Designing a nanobody against a Hymenobacter DUF6970 domain-containing protein

The site on this Hymenobacter DUF6970 domain-containing protein mixes aromatic and aliphatic side chains with glutamates and other polar groups. A binder must cover the greasy parts without stranding charges away from water or a partner. All structures and binding changes described here are computed, and none has been measured.

Target sequence: MKRTLTLIMLGTLGLNACKKDEVTEDIPGCITQEVEAFTVNSTCKTTGLTTGASVKQYRFQNDLVYVFDEGSCQAGFSLVYNQKCEGIGSLGGFAGSTKINGESFSKAEFMRTIWQN

Starting nanobody: EVQLVESGGGLVQAGDSLRLSCTASGRTFDRYLVAWFRQAPGKEREFVSVIIVHVGVTDYADSVRGRFSISADSAKNTVYLQMNSLKPEDTAVYYCAVRNLWDRGDPSKVDNYLHWGQGTQVTVSS

Here is the predicted structure of the unmutated complex.
Amino acid sequence: MKRTLTLIMLGTLGLNACKKDEVTEDIPGCITQEVEAFTVNSTCKTTGLTTGASVKQYRFQNDLVYVFDEGSCQAGFSLVYNQKCEGIGSLGGFAGSTKINGESFSKAEFMRTIWQN
Amino acid sequence: EVQLVESGGGLVQAGDSLRLSCTASGRTFDRYLVAWFRQAPGKEREFVSVIIVHVGVTDYADSVRGRFSISADSAKNTVYLQMNSLKPEDTAVYYCAVRNLWDRGDPSKVDNYLHWGQGTQVTVSS
Repeated sequence: MKRTLTLIMLGTLGLNACKKDEVTEDIPGCITQEVEAFTVNSTCKTTGLTTGASVKQYRFQNDLVYVFDEGSCQAGFSLVYNQKCEGIGSLGGFAGSTKINGESFSKAEFMRTIWQN
Repeated sequence: EVQLVESGGGLVQAGDSLRLSCTASGRTFDRYLVAWFRQAPGKEREFVSVIIVHVGVTDYADSVRGRFSISADSAKNTVYLQMNSLKPEDTAVYYCAVRNLWDRGDPSKVDNYLHWGQGTQVTVSS
């Protein structure tokens, strides 16, 4: 199944003395818990016309943030968390929000996908 | 089963403020949100505001943004809607609704809620 929850543990071998690109760094435990809750409740799957639910890591305002995106099966809604698992805003939905902390989220740099449905 | 009770409605003049409360009892969810909707006479129920309770993230309909403020007191299982600078077009029955955070997509859609209060009337006169 392609919905395997992939924790970023690939670089955590017992003899790993190197902090490489940090893209293999552990995700904060509270984010992992949120991902687990999200994945068990998410039903929107990627198809030819639909982008499914996902959790993606971005760099935004010099910090790592996590976007929990419901996908496009219905009107899209995303919740944004920081590294401390604080909710810092939402994107999309009825209000059509595009800004987090007063700045357009279009300026965020995509880092990696944590989970994709 | 979760039960919701709204309170704080009433008759006020344009420009006044009101604070609505929505108190939850019974079974709750670990990760949930509470939304306010309103229904004016002859109109469909429309989204007003939402709070994702465990993290404090909020959102608002454009018609109320800057005038209304949603907040939560988790110790009292209560969500508040502070309504400032009220206008006659804010006249409606206000309903609160609750759901699990990720259960049903867009939190601004009426059809994505199964648990509703009975409503509280807000009337704003000129």

Residues are numbered sequentially along each chain, not by an antibody scheme. The starting design, our first lead, has no reliably predicted binding pose.

Step 1. In silico, Arg31Tyr should lower affinity for the target. This CDR1 substitution trades a flexible cation for a neutral aromatic ring. Neither version settles into a dependable pose, so contacts cannot explain the loss. Arg31 stays.

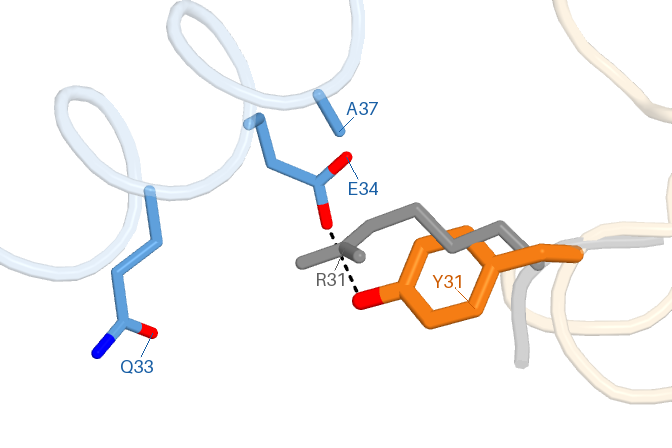
Arg31Tyr with target Gln33, Glu34 and Ala37; in the close-ups, the old side chain is gray, the new one orange and target residues blue. These views use one predicted model apiece and draw its polar contacts as dashes; a bond that most other predictions lack is treated as absent in the text.

Step 2. The Asp103Gly variant is predicted to bind more strongly than the current lead. A pose emerges in which the backbone of Gly103, in CDR3, hydrogen-bonds to target Glu70. Losing the side chain may let the loop bend and approach closely, and it also removes a negative charge near a glutamate. This variant becomes the lead.

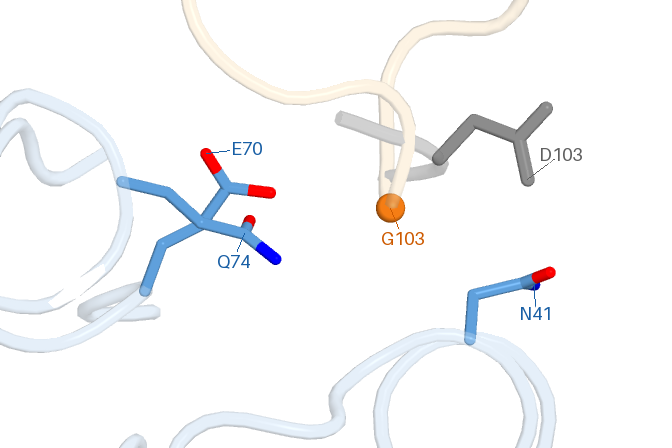
Asp103Gly with target Asn41, Glu70 and Gln74.

Step 3. Introduced together, Val53Ile + Pro107Leu are a predicted improvement. Position 53 in CDR2 makes no persistent contact either way. In CDR3, Pro107 lay against target Phe94, whereas Leu107 meets target Phe77. The pose shifts: binder Arg31 gains target Glu34 and Ala37, and framework Phe47 reaches Phe94. Binder Ile52 and Val57 leave Phe94, and Leu101 loses its packing against target Leu79. Replacing a rigid proline might let the loop reseat, but the credit cannot be divided. Both substitutions are kept.

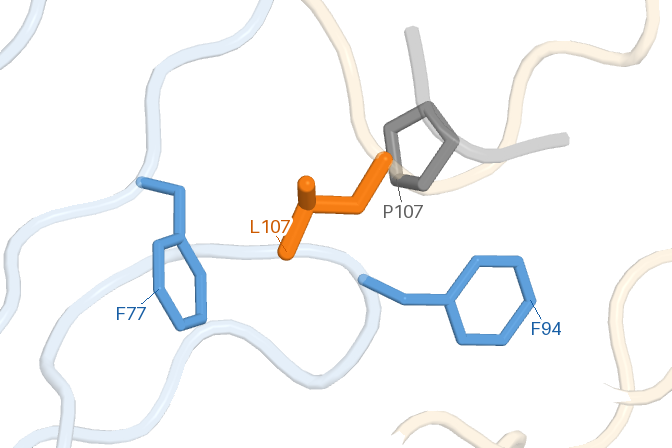
Pro107Leu with target Phe77 and Phe94.

Step 4. For Leu101Met, the prediction is much weaker binding. Leu101 in CDR3 only grazes target Glu34, Glu70 and Leu79, yet with methionine the pose becomes uncertain. Such light contacts do not explain the loss; perhaps branched leucine supports the loop better than a flexible chain. The lead is unchanged.

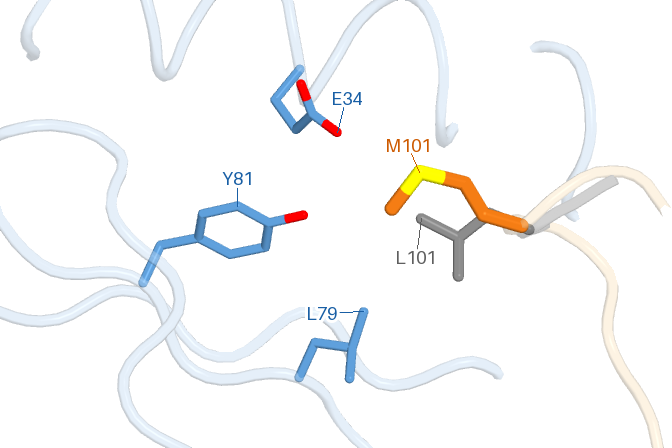
Leu101Met with target Glu34, Leu79 and Tyr81.

Step 5. In silico, Ser108Gly + Asn112Leu should sharply lower affinity. Ser108 rests against target Phe94, while Asn112, also in CDR3, has no lasting contact. The variant has no trustworthy pose. Either removing the serine side chain or making position 112 hydrophobic could disturb the loop, and both are discarded.

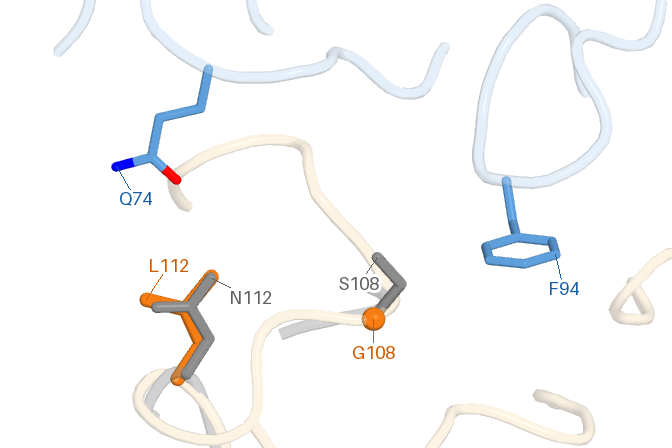
Ser108Gly + Asn112Leu laid onto the earlier design's pose, with target Gln74 and Phe94.

Step 6. In the Asp59Tyr + Trp102Lys variant, modelled binding is far weaker. Asp59 in CDR2 just brushes target Phe94, Ala95 and Ser97. Trp102 in CDR3 hydrogen-bonds to target Glu34 and packs against Phe38, Phe68, Glu70 and Leu79. The variant loses its defined pose. Lysine could complement the glutamates but cannot reproduce a broad ring surface, which makes it the likelier cause, although Tyr59 may contribute. Neither is kept.

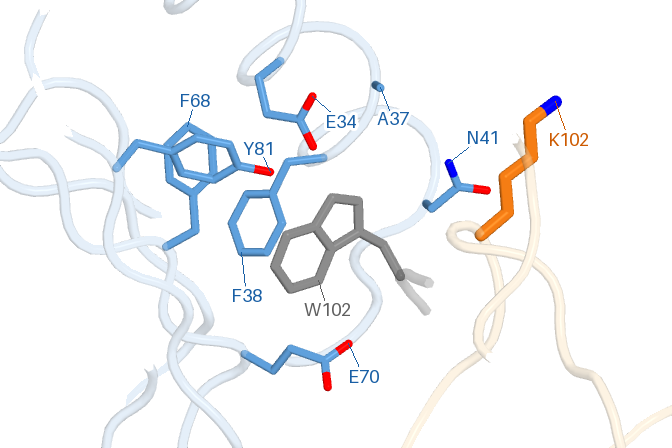
Trp102Lys laid onto the earlier design's pose, with target Glu34, Phe38, Phe68 and Glu70.

Step 7. Introduced into this binder, Gly103Gln is a large predicted setback. The pose with its backbone hydrogen bond to target Glu70 is no longer reliable. Glutamine is neutral, so charge alone is unlikely to explain why glycine beats aspartate. A need for little bulk or unusual backbone angles fits both results. Gly103 stays.

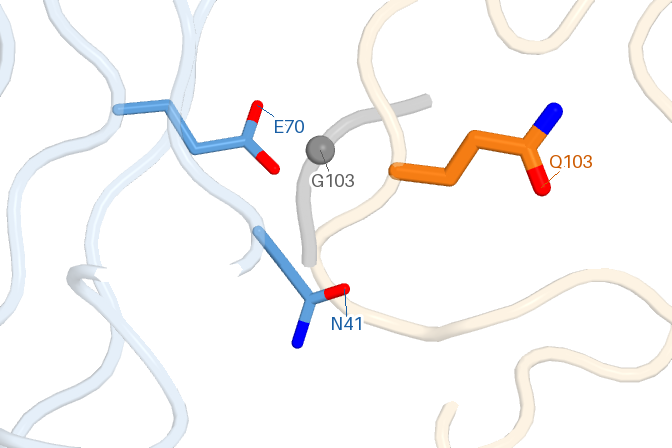
Gly103Gln with target Asn41 and Glu70.

Step 8. Trp102Gly is computed to weaken binding greatly, and no convincing pose remains. This time the tryptophan changes alone. Glycine offers neither the ring that covers target Phe38, Phe68 and Leu79 nor the side-chain donor for Glu34, suggesting that Trp102 anchors the interface. It is retained.

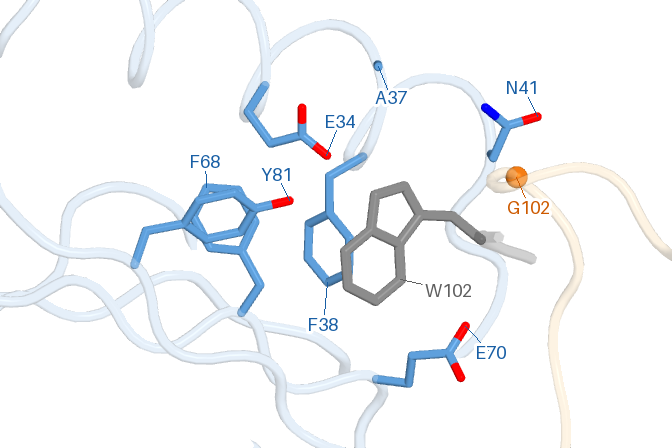
Trp102Gly laid onto the earlier design's pose, with target Glu34, Phe38, Phe68 and Glu70.

Step 9. In silico, Gly105Leu should lower affinity substantially. Gly105 in CDR3 skims target Glu70 and Gln74, whereas the leucine variant cannot be placed with confidence. A bulky hydrophobe may crowd these polar neighbours or restrict a bend in the loop. The lead keeps glycine.

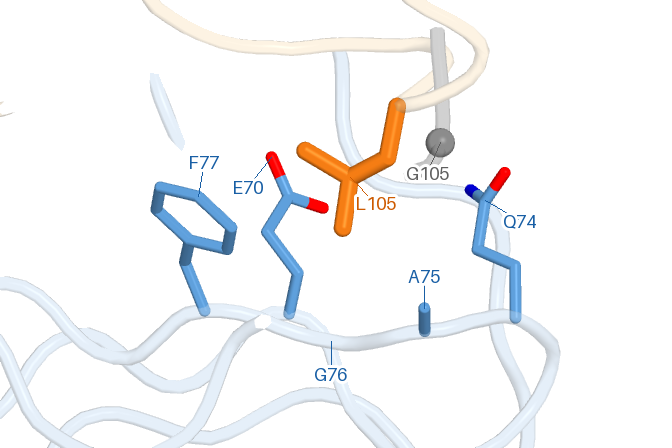
Gly105Leu with target Glu70, Gln74 and Phe77.

Step 10. The Val55Trp + Gly105Ala variant is expected to bind far more weakly, and its pose is unresolved. Val55 in CDR2 sits against target Leu79, Tyr81 and Gly87, where tryptophan may be too large. Alanine is a small addition beside target Glu70 and Gln74, but it too restricts the backbone. Either could be responsible, and both are dropped.

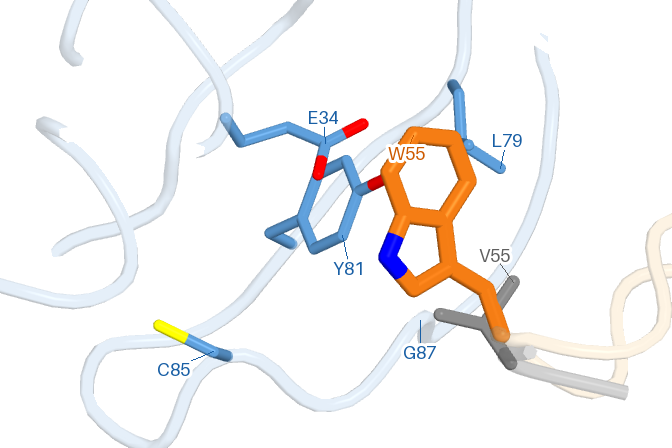
Val55Trp laid onto the earlier design's pose, with target Leu79, Tyr81 and Gly87.

Step 11. Introduced into the current lead, Tyr113Lys is a large predicted improvement. Neither side chain at this CDR3 position holds a contact with the target, but the pose moves. Framework Phe37 gains target Phe94, and binder Phe47 and Asp59 gain target Ala95. Meanwhile binder Arg31 leaves target Ala37, Leu107 leaves Phe77, and Gly103 loses its hydrogen bond to Glu70. The effect seems indirect, perhaps a rearrangement of CDR3 that opens the framework to the target. Lys113 is carried forward.

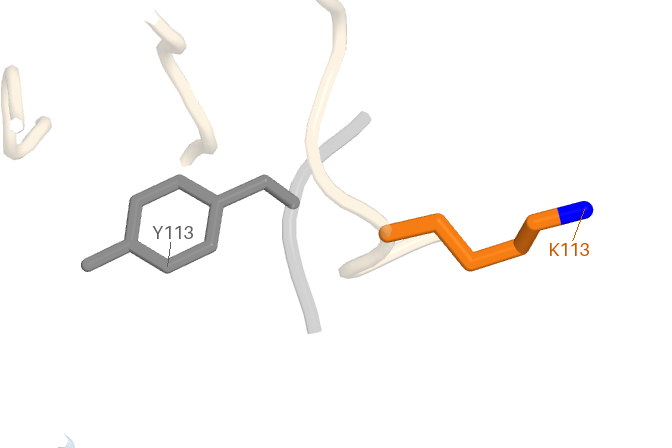
Tyr113Lys with the old binder laid onto the new pose; no target residue is close enough to be drawn.

Step 12. For Ser108Thr, the prediction is weaker binding. In the present pose, neither serine nor threonine maintains a target contact. Binder Val110 gains packing against target Asn41, so an added contact need not mean a better design. The contacts leave this loss unexplained, and Ser108 stays.

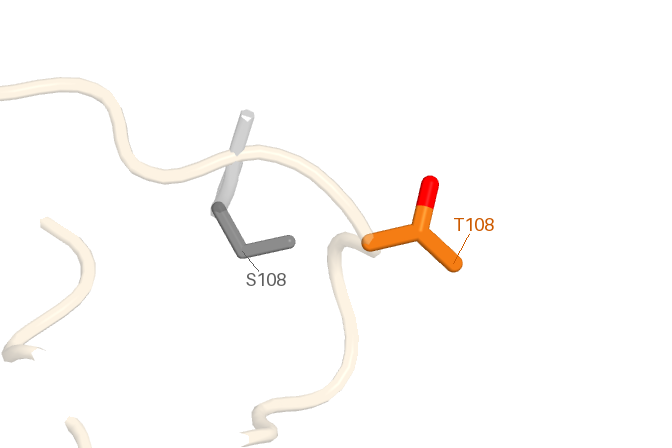
Ser108Thr with the old binder laid onto the new pose; no target residue is close enough to be drawn.

Step 13. In silico, Leu101Met should lower affinity in this lead too, though less severely than in step 4. Leu101 now packs against target Phe77, and methionine reaches both Phe77 and Leu79. Its longer reach may not repay the cost of ordering a flexible chain. Leucine is kept.

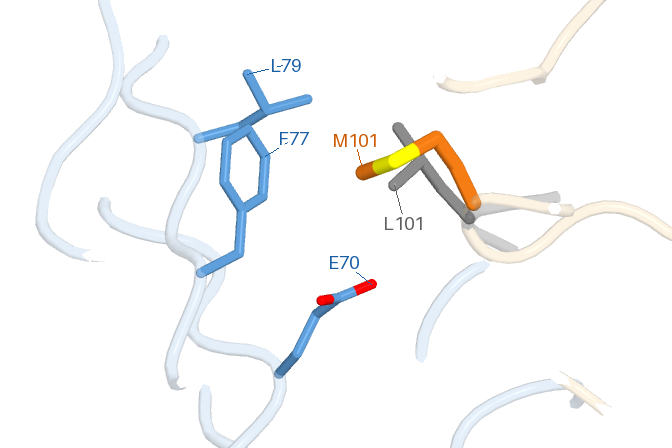
Leu101Met with target Glu70, Phe77 and Leu79.

Step 14. The Leu101Ser variant has weaker modelled binding than the current lead. Small, polar serine gives up the contact with target Phe77. Binder Asp59 also loses target Ala95, and Trp102 loses target Ala37, suggesting that leucine helps seat the wider interface. The lead stands.

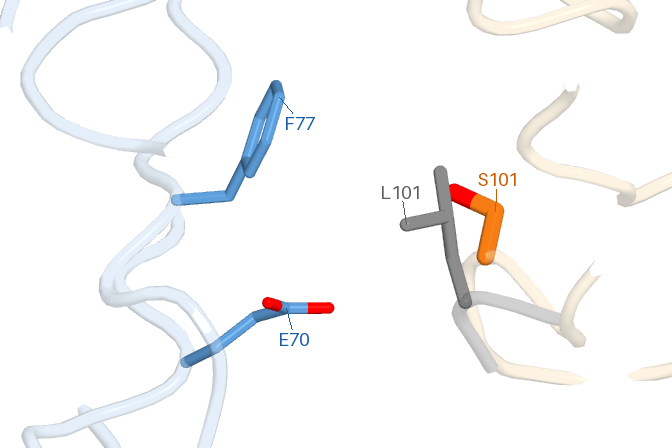
Leu101Ser with target Glu70 and Phe77.

Step 15. Introduced together, Arg99Asn + Leu101Trp are a large predicted setback. Arg99 in CDR3 forms a salt bridge with target Glu70, whereas neutral Asn99 only grazes Glu70 and Gln74. Trp101 lies against target Phe38 instead of Phe77, and neighbouring Trp102 loses its hydrogen bond to Glu34 and its packing against target Ala37. Lost charge pairing and a displaced anchor are both plausible causes, but the substitutions cannot be judged separately. Neither is kept.

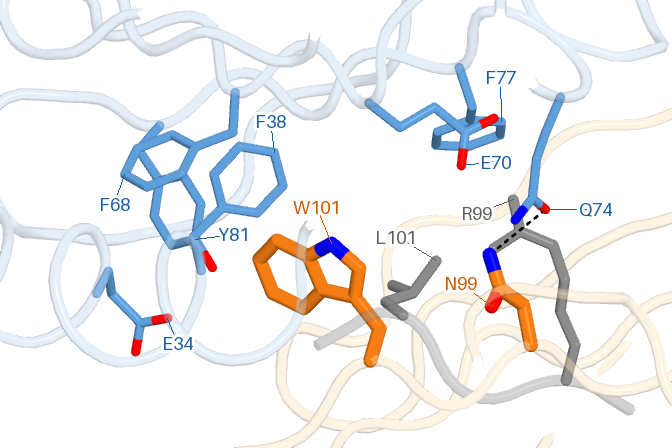
Arg99Asn + Leu101Trp with target Glu34, Phe38, Glu70, Gln74 and Phe77.

The best design is the lead from step 11, carrying Val53Ile + Asp103Gly + Pro107Leu + Tyr113Lys. It is predicted to bind far better than the start, with a confidently modelled interface.

Final nanobody: EVQLVESGGGLVQAGDSLRLSCTASGRTFDRYLVAWFRQAPGKEREFVSVIIIHVGVTDYADSVRGRFSISADSAKNTVYLQMNSLKPEDTAVYYCAVRNLWGRGDLSKVDNKLHWGQGTQVTVSS

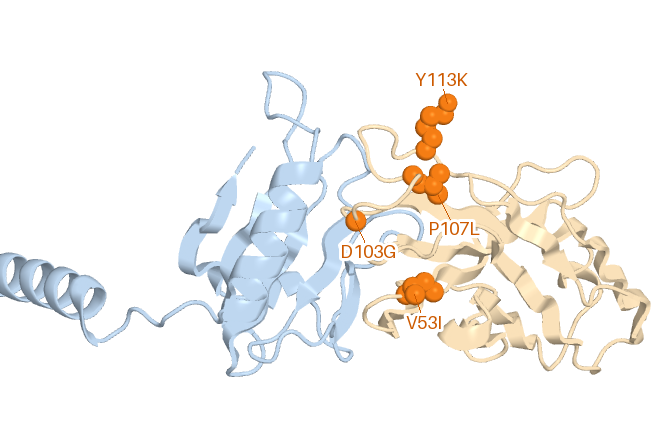
The whole final complex, with the target pale blue, the binder pale orange and side chains that differ from the start as orange spheres.

The predictions favor tryptophan at binder position 102, packed among target residues including Phe38, Phe68, Leu79 and Tyr81 and hydrogen-bonded to Glu34 and Asn41. Beside it, they favor leucine at 101 against target Phe77. Binder Arg31 and Arg99 supply positive charges for target Glu34 and Glu70, respectively.

In the final model, aliphatic Ile52, Val55 and Val57 of the binder cover the target strands around Leu79, while binder Phe37, Phe47 and Leu114 surround target Phe94. Polar His54 and Asp59 hydrogen-bond to target Tyr81 and Ser97. None of these positions is tested alone, so their preferences are less certain.

The predictions also favor glycine at binder positions 103 and 105, serine at 108 and lysine at 113, probably through loop shape. They argue against removing the Trp102 ring, adding bulk at those glycines, or making position 101 polar or more flexible, even when a substitution adds a contact.